# Antibody Fv variants against a Streptomyces flavin reductase

The target was a flavin reductase from Streptomyces: MAGIVTAGQHGQHGPQAGARSGRADESSFRRAMGTFGTGVAVVTTTGPGGPYATTVNSLTSVSLEPPLLLVCLKKGARTAAAVSAAGAFTVSVLSAGQAGTAARLAASGRPSGERALEGIPHRPGWHGIPVLSGSLSHFGCRVERELPGGDHTIFLGRVHELGTAPDDEPLLYYRGQFARLG

The starting antibody Fv had these heavy (H:) and light (L:) variable domains: VH: QVQLVQSGAEVKKPGASVKVSCRASGYEFANFEISWVRQAPGQGLEWMGWINMLDSFTDYSQKLQGRVTMTTDTSTNTVYMELRTLQSDDTAVYYCARWGIFDLMYSYNYDMDVWGQGTTVTVSS VL: DVVMTQSPLSLPVTLGQPASISCRSSQSLLDDDGDDVLNWFQQGPGQSPRRLIYKASNRASGVPDRFSGSGSGTDFTLKISRVEAEDVGVYYCMQLAQGPYTFGGGTKVEIK

Predicted structure:
Amino acid sequence: MAGIVTAGQHGQHGPQAGARSGRADESSFRRAMGTFGTGVAVVTTTGPGGPYATTVNSLTSVSLEPPLLLVCLKKGARTAAAVSAAGAFTVSVLSAGQAGTAARLAASGRPSGERALEGIPHRPGWHGIPVLSGSLSHFGCRVERELPGGDHTIFLGRVHELGTAPDDEPLLYYRGQFARLG
Amino acid sequence: QVQLVQSGAEVKKPGASVKVSCRASGYEFANFEISWVRQAPGQGLEWMGWINMLDSFTDYSQKLQGRVTMTTDTSTNTVYMELRTLQSDDTAVYYCARWGIFDLMYSYNYDMDVWGQGTTVTVSS
Amino acid sequence: DVVMTQSPLSLPVTLGQPASISCRSSQSLLDDDGDDVLNWFQQGPGQSPRRLIYKASNRASGVPDRFSGSGSGTDFTLKISRVEAEDVGVYYCMQLAQGPYTFGGGTKVEIK
Repeated sequence: MAGIVTAGQHGQHGPQAGARSGRADESSFRRAMGTFGTGVAVVTTTGPGGPYATTVNSLTSVSLEPPLLLVCLKKGARTAAAVSAAGAFTVSVLSAGQAGTAARLAASGRPSGERALEGIPHRPGWHGIPVLSGSLSHFGCRVERELPGGDHTIFLGRVHELGTAPDDEPLLYYRGQFARLG
Repeated sequence: QVQLVQSGAEVKKPGASVKVSCRASGYEFANFEISWVRQAPGQGLEWMGWINMLDSFTDYSQKLQGRVTMTTDTSTNTVYMELRTLQSDDTAVYYCARWGIFDLMYSYNYDMDVWGQGTTVTVSS
Repeated sequence: DVVMTQSPLSLPVTLGQPASISCRSSQSLLDDDGDDVLNWFQQGPGQSPRRLIYKASNRASGVPDRFSGSGSGTDFTLKISRVEAEDVGVYYCMQLAQGPYTFGGGTKVEIK
């Protein structure tokens, strides 16, 4: 799963001041994008082989009428293929207490299949797709459209079901690190 | 500077337990996991398990399940690894290592990018 | 468990010449994100391991560009384009695709 600002953030750059323009190489792009603080969410879906889940920070509200959001999933990822095949997914927006869950579902070697959500509290949501317990909100979505986005696929989702629990702090992501409100 | 500093060498008898500490500094420890790896004399590296710093979720190698416990102390940025019922073949250098900063957009991981200096545990019979 | 097999076990090299180390896994290392989750580490004499390559081909920060990783699925290679004296030590591959995470047996690089 993608994030911003890491140990690879330096290429062969010369001195760079904050306002100076430079080339959009990979490390500079990630570093610059990392200044945009985000929430953190988990995308889930179902399919052969069990549930699929991955952590994202690419959630964006798109439209109120109809109610649309989008998420970006890496091309070649099993979760992206599963979302495409199912035509449906759930977004669970994470609370500050769920940093461990976020880290696990972002990890390269995370369990898959029946074990994908092992130890992670969840319940069936819209069309039986897991909703992570303890989340601030969730959105049950039908895939409205898939759009190419370079090395990612943009999934435009029509929201058919949602819920909120707004009495907790959000999990945030800033400069490549999980964070919380001050 | 990012550092993992481990507790000092230990000599134990068979049947005893050892508890090795790994203290993190120079980074926000809440955003990382700690893995433990050991290396018997003249041998390769063996992964033992890992612990999430925030929710204390653990995953241990099946070989060590039931003998190893990993815990955290968030007030001191410290992870502990306890290995019980020691045998002579548990003699090894024990390393802690962190997983790196995640890049949620590009699936980047700094898996085991920073290692502690190692703790020699000798089990003599 | 995923078995990681390295070859050769011992690699005597001449300074300034290229070197190549092979790592093969018993099953595919592609994870749910579509990445080959294979890392390479170097352990110098008396030292802790140091990460060289992550996700098969990405060079870690501070690692000289003479090191490169390649491969996909089950077959991976670490190359040193021009061996220097400081490159001696034992090199390990490690898979992080499926727990329990496992290392290769190591390749000892020596100057001959």

All structures and binding effects described here came from computation, not from measurement.

1. The first mutant combined N to G at position H:31 with G to Y at position L:99, counting sequentially along each chain. Introducing this pair was predicted to raise binding greatly. H:N31 had rested against target residues Q177 and F178 (target residues carry no prefix) and hydrogen-bonded to the F178 backbone, whereas glycine only grazed F178. In CDR-L3, L:Y99 went from no lasting contact to lying against G109 and P111, with a backbone hydrogen bond to G109. The tyrosine plausibly gave that loop a broad surface to rest on, but the pose also shifted, and neither substitution could be credited alone. This mutant became the working design.

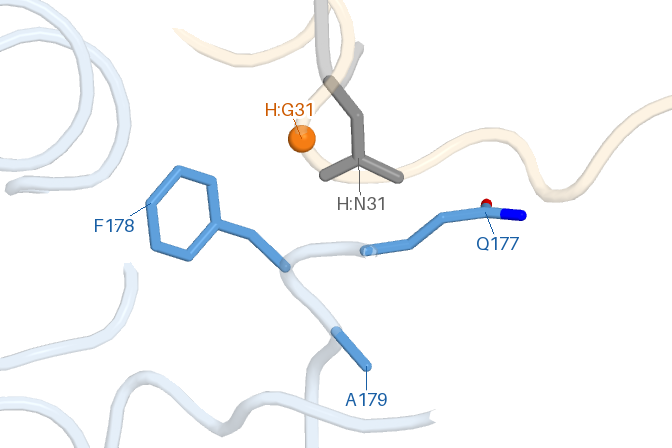
N to G at position H:31 near Q177, F178 and A179, with the old side chain gray, the new one orange and target residues blue. Each close-up shows one of several predicted models, with close polar atoms joined by dashes; the text follows the consensus of the predictions, so the two can differ.

2. With F to L at position H:102, the binder was expected to bind more tightly. This CDR-H3 residue kept its backbone hydrogen bond to Y173 but gave up its contact with F178, while H:I101 settled against A106 and H:Y27 against Q177. The smaller hydrophobic side chain may have let its neighbors fit better. The leucine was carried into the working design.

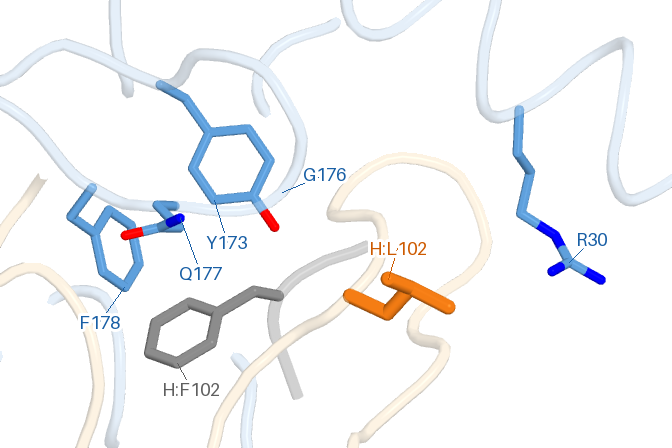
F to L at position H:102, with R30, Y173, G176, Q177 and F178.

3. Next came G to L at position H:31, and predicted binding was sharply diminished by it. Glycine had lightly touched Q177 and F178, and leucine did little more, brushing F178 and R180. The contacts did not explain so large a loss, though CDR-H1 may have needed the small size or backbone freedom of glycine. The working design kept H:G31.

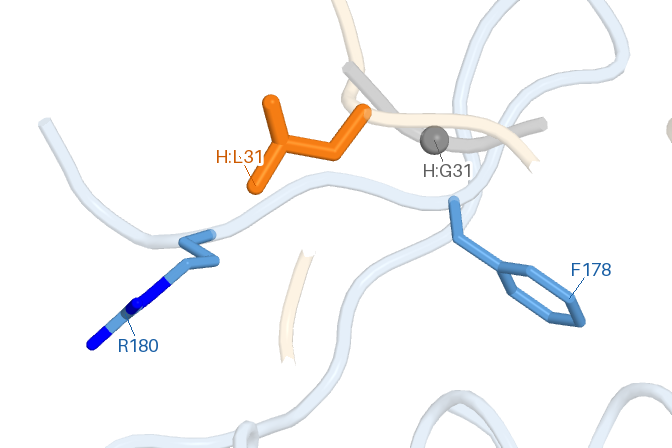
G to L at position H:31, with F178 and R180.

4. The mutant with E to V at position H:33 and L to I at position H:104, set against the working design, was a much weaker binder in the model. Isoleucine preserved the leucine's contacts with V40, T55, N57, Y173 and F178, and added a backbone hydrogen bond to Y173. Valine lost the glutamate's contact with A103, and H:W50 and H:N52 came away from A103 and A99. This suggested a loosened hold on that target helix, although the substitutions were not tested separately. Both were dropped.

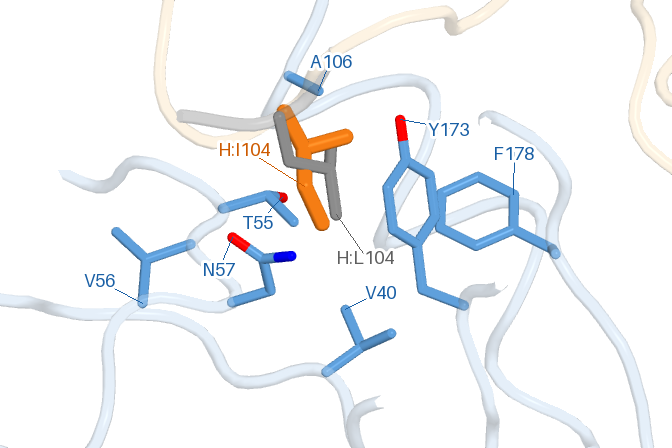
L to I at position H:104, with V40, T55, V56, N57, A106, Y173 and F178.

5. For D to T at position H:103 together with D to E at position L:32, the computed result was about equivalent to the working design. Threonine gave up the aspartate's contact with R30 and backbone bond to Y173, merely skimming A106, but H:S107 gained a hydrogen bond to Y173. The longer L:E32 stayed against R78 and kept its backbone bond there, while its salt bridge moved from R78 to R110. Gains and losses may have balanced, and the working design stood.

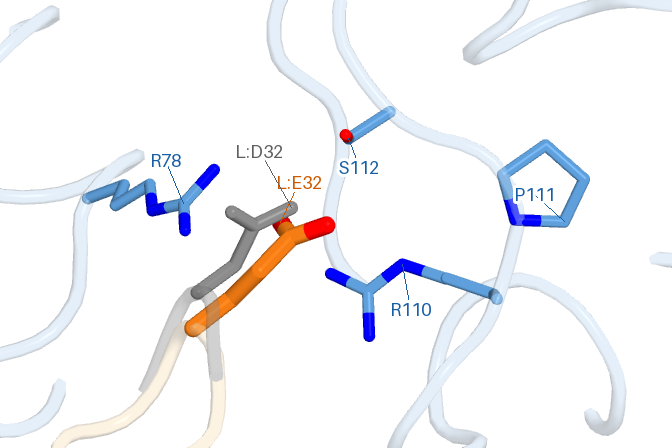
D to E at position L:32, with R78, R110, P111 and S112.

6. Introducing W to H at position H:99 and Y to I at position L:101 was predicted to lower binding substantially. Neither side chain at H:99 held a lasting target contact. L:Y101 had hydrogen-bonded to the S108 backbone, which an isoleucine side chain cannot do. The salt bridge from H:D59 to R104 also vanished, as did the contacts of H:W50 with A103 and L:Y99 with G109. One or both aromatic residues probably supported the surrounding loops, and both were retained.

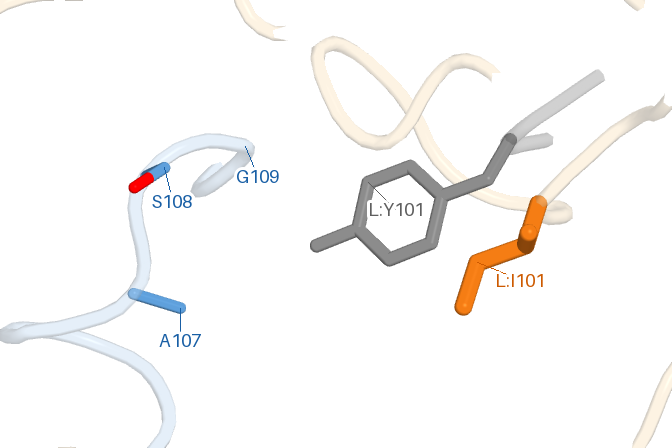
Y to I at position L:101, with A107, S108 and G109.

7. With L to Y at position H:104, the binder was expected to bind about as tightly as the working design. Tyrosine kept T55, Y173 and F178 as partners and traded V40 and N57 for V56 and A106, while H:M105 slipped off H152. This largely nonpolar pocket apparently accepted a ring without rewarding the extra bulk. The leucine stayed.

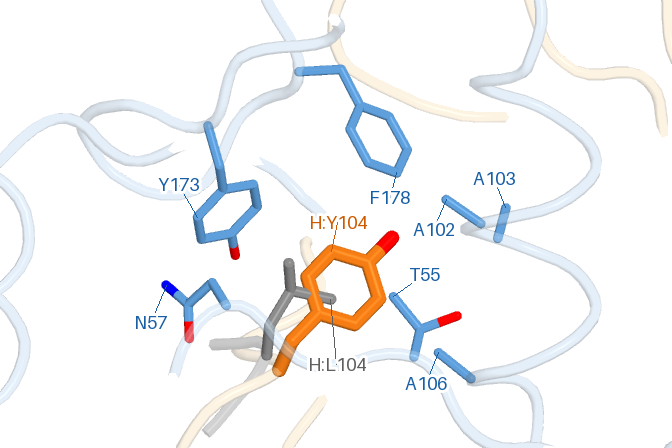
L to Y at position H:104, with T55, N57, A102, A103, A106, Y173 and F178.

8. The next mutant paired G to Y at position H:31 with Y to Q at position H:110, and modelled binding was diminished. Unlike glycine, H:Y31 lay firmly against F178, A179 and R180, but H:L54 lost F178 and H:Y27 lost Q177. H:Q110 lacked even the tyrosine's faint touch on G176. A side chain at H:31 may have displaced useful neighbors, though the glutamine could also have contributed. The working design was unchanged.

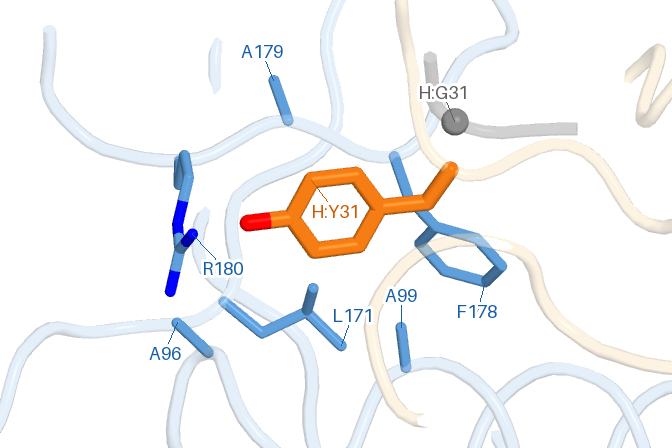
G to Y at position H:31, with A96, A99, L171, F178, A179 and R180.

9. Compared with the working design, the mutant with D to S at position L:31 and Y to R at position L:99 was a weaker predicted binder. Serine barely reached R78 and S108, where aspartate had sat against S108. Arginine lost the tyrosine's hold on G109 and P111 and brought a positive charge close to R104, whose salt bridge with H:D59 disappeared. Repulsion was a plausible cause, although the serine's share was unknown. Neither substitution was kept.

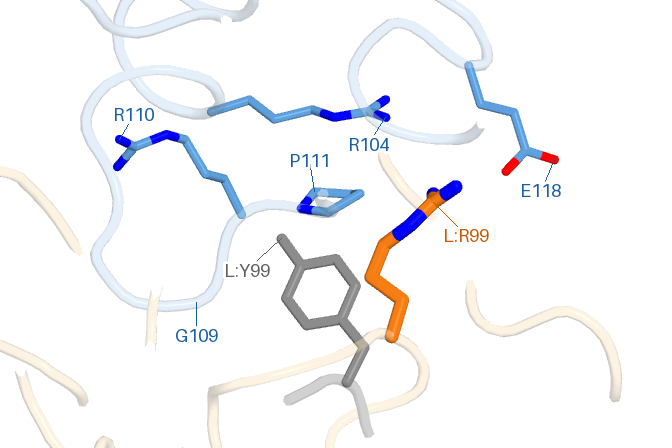
Y to R at position L:99, with R104, G109, R110, P111 and E118.

10. For D to W at position H:55 plus D to T at position L:31, the prediction was far worse than for the working design. Threonine maintained the contact with S108. H:D55 had hydrogen-bonded to the backbone of A99 and G100, near the start of a helix, where an aspartate is well suited to exposed amide groups. Tryptophan lay against A179 and R180 instead, the pose shifted, and H:E33 and H:W50 lost A103 and R104, respectively. Losing that polar anchor seemed the likelier cause, and the mutant was set aside.

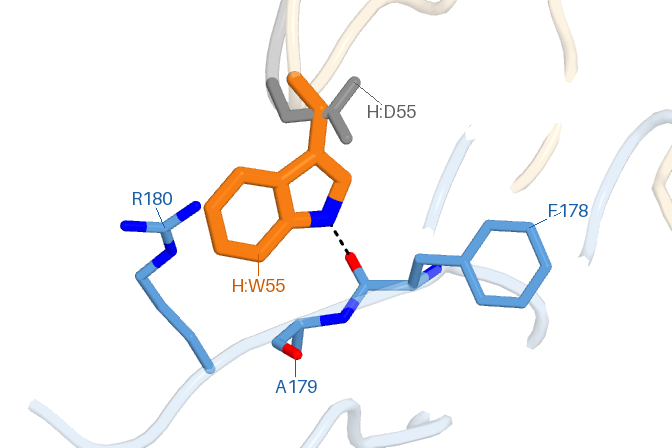
D to W at position H:55, with the old binder laid onto the new pose and F178, A179 and R180 drawn.

11. Introducing F to D at position H:29 and Y to F at position H:110 was predicted to leave binding essentially intact. H:D29 lost only a glancing contact with Q177. H:F110 leaned on A107, where the tyrosine had just grazed G176, and H:L54 lost F178. Both positions appeared peripheral, and the working design remained as it was.

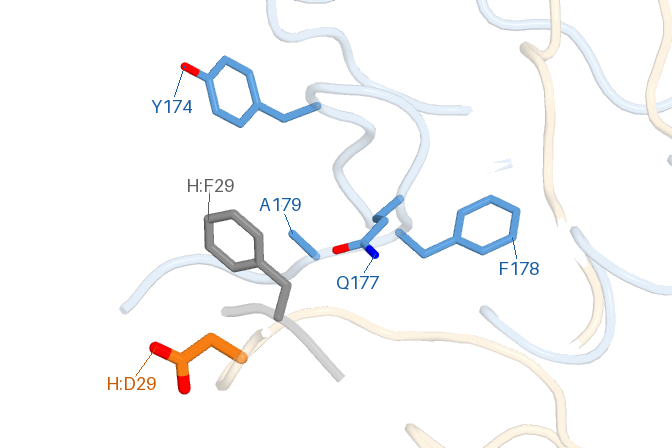
F to D at position H:29, with Y174, Q177, F178 and A179.

12. With Y to S at position H:106 and Y to R at position L:101, the binder was expected to bind much less tightly. The H:Y106 ring had covered the target's F29, R30 and H152, whereas serine scarcely touched R30 and K74. L:R101 still hydrogen-bonded to the S108 backbone, yet the contacts of H:W50 with A103 and H:D59 with R104 were lost, as in the mutant containing L:I101. Lost aromatic surface at either position could have been responsible, and both tyrosines were retained.

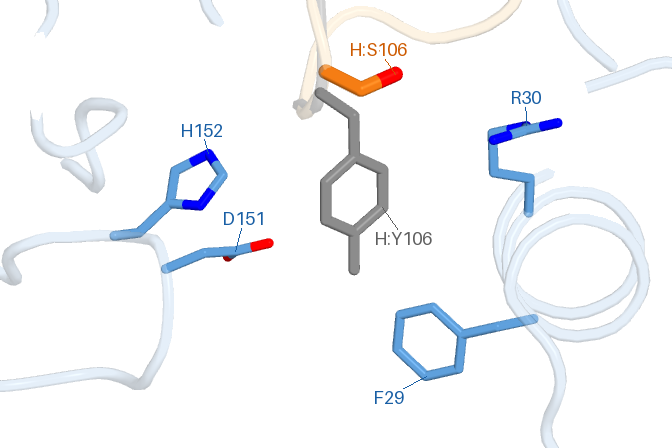
Y to S at position H:106, with the target's F29, R30, D151 and H152.

13. Then came L to M at position H:54 along with D to Q at position L:32, and predicted binding was enhanced. Methionine kept the leucine's contacts with A99, F178 and R180, extended to L171 and A179, and formed a backbone hydrogen bond to R180. Its long, flexible side chain seemed to suit this nonpolar patch. L:Q32 gave up the salt bridge to R78 but kept the contact and backbone bond there, and it also reached R110, hydrogen-bonding to its backbone. L:D33 gained a salt bridge to R110 as well. Either substitution could have driven the gain, and both entered the working design.

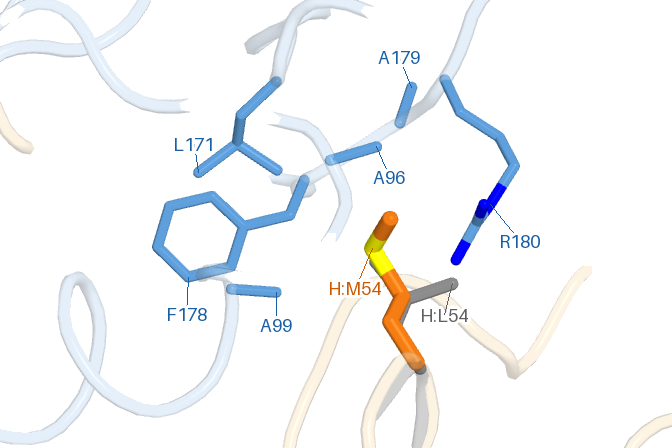
L to M at position H:54, with A96, A99, L171, F178, A179 and R180.

14. The mutant with M to L at position H:105 and Y to E at position H:108 was modelled as roughly equivalent to the working design. Leucine kept the backbone bond to H152 and rested on that residue instead of S58 and C72. H:E108 formed a salt bridge with R30, where tyrosine had made no lasting contact, but L:D31 and L:V37 both lost S108. The new charge pair brought no net benefit, and neither substitution was adopted.

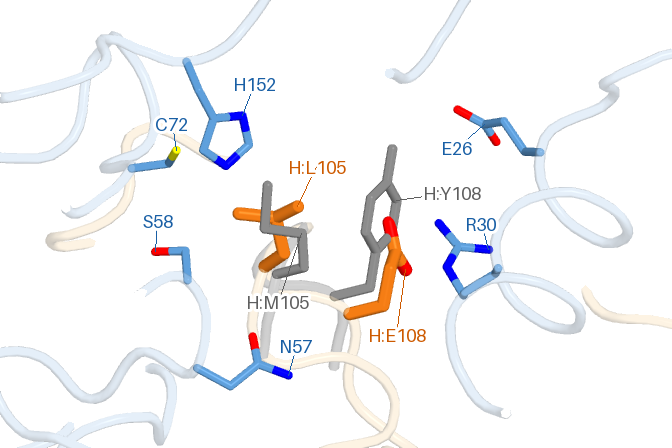
M to L at position H:105 and Y to E at position H:108, with E26, R30, N57, S58, C72 and H152.

The best design overall was mutant 13, carrying H:G31, H:M54, H:L102, L:Q32 and L:Y99. Its interface was modelled with confidence, and it was predicted to bind far better than the starting Fv: VH: QVQLVQSGAEVKKPGASVKVSCRASGYEFAGFEISWVRQAPGQGLEWMGWINMMDSFTDYSQKLQGRVTMTTDTSTNTVYMELRTLQSDDTAVYYCARWGILDLMYSYNYDMDVWGQGTTVTVSS VL: DVVMTQSPLSLPVTLGQPASISCRSSQSLLDQDGDDVLNWFQQGPGQSPRRLIYKASNRASGVPDRFSGSGSGTDFTLKISRVEAEDVGVYYCMQLAQYPYTFGGGTKVEIK

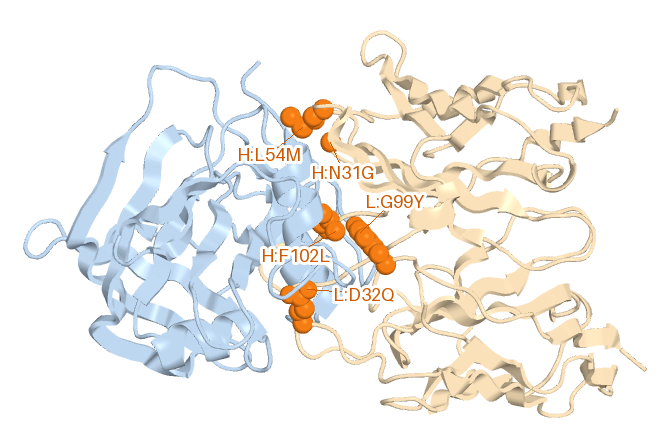
The final complex, with the target pale blue, the binder pale orange and side chains that differ from the start as orange spheres.

For this target, the predictions favored a largely hydrophobic CDR-H3: leucine over phenylalanine at H:102, leucine or tyrosine at H:104 beside T55 and Y173, and an aromatic H:Y106 over F29, R30 and H152. The helix from A99 to R104 was held by H:E33, H:W50 and the aspartates H:D55 and H:D59, with a flexible H:M54 reaching toward L171 and F178. In the light chain, the favored designs had tyrosines at L:99 and L:101 against the loop around G109, a polar L:Q32 between R78 and R110, and acidic L:D33 and L:D35 facing R110 and K74. The predictions argued against replacing H:G31 with a bulky residue and, less directly because those substitutions came in pairs, against placing positive charge near R104, swapping H:D55 for a large ring, or stripping aromatic side chains from the center of the interface.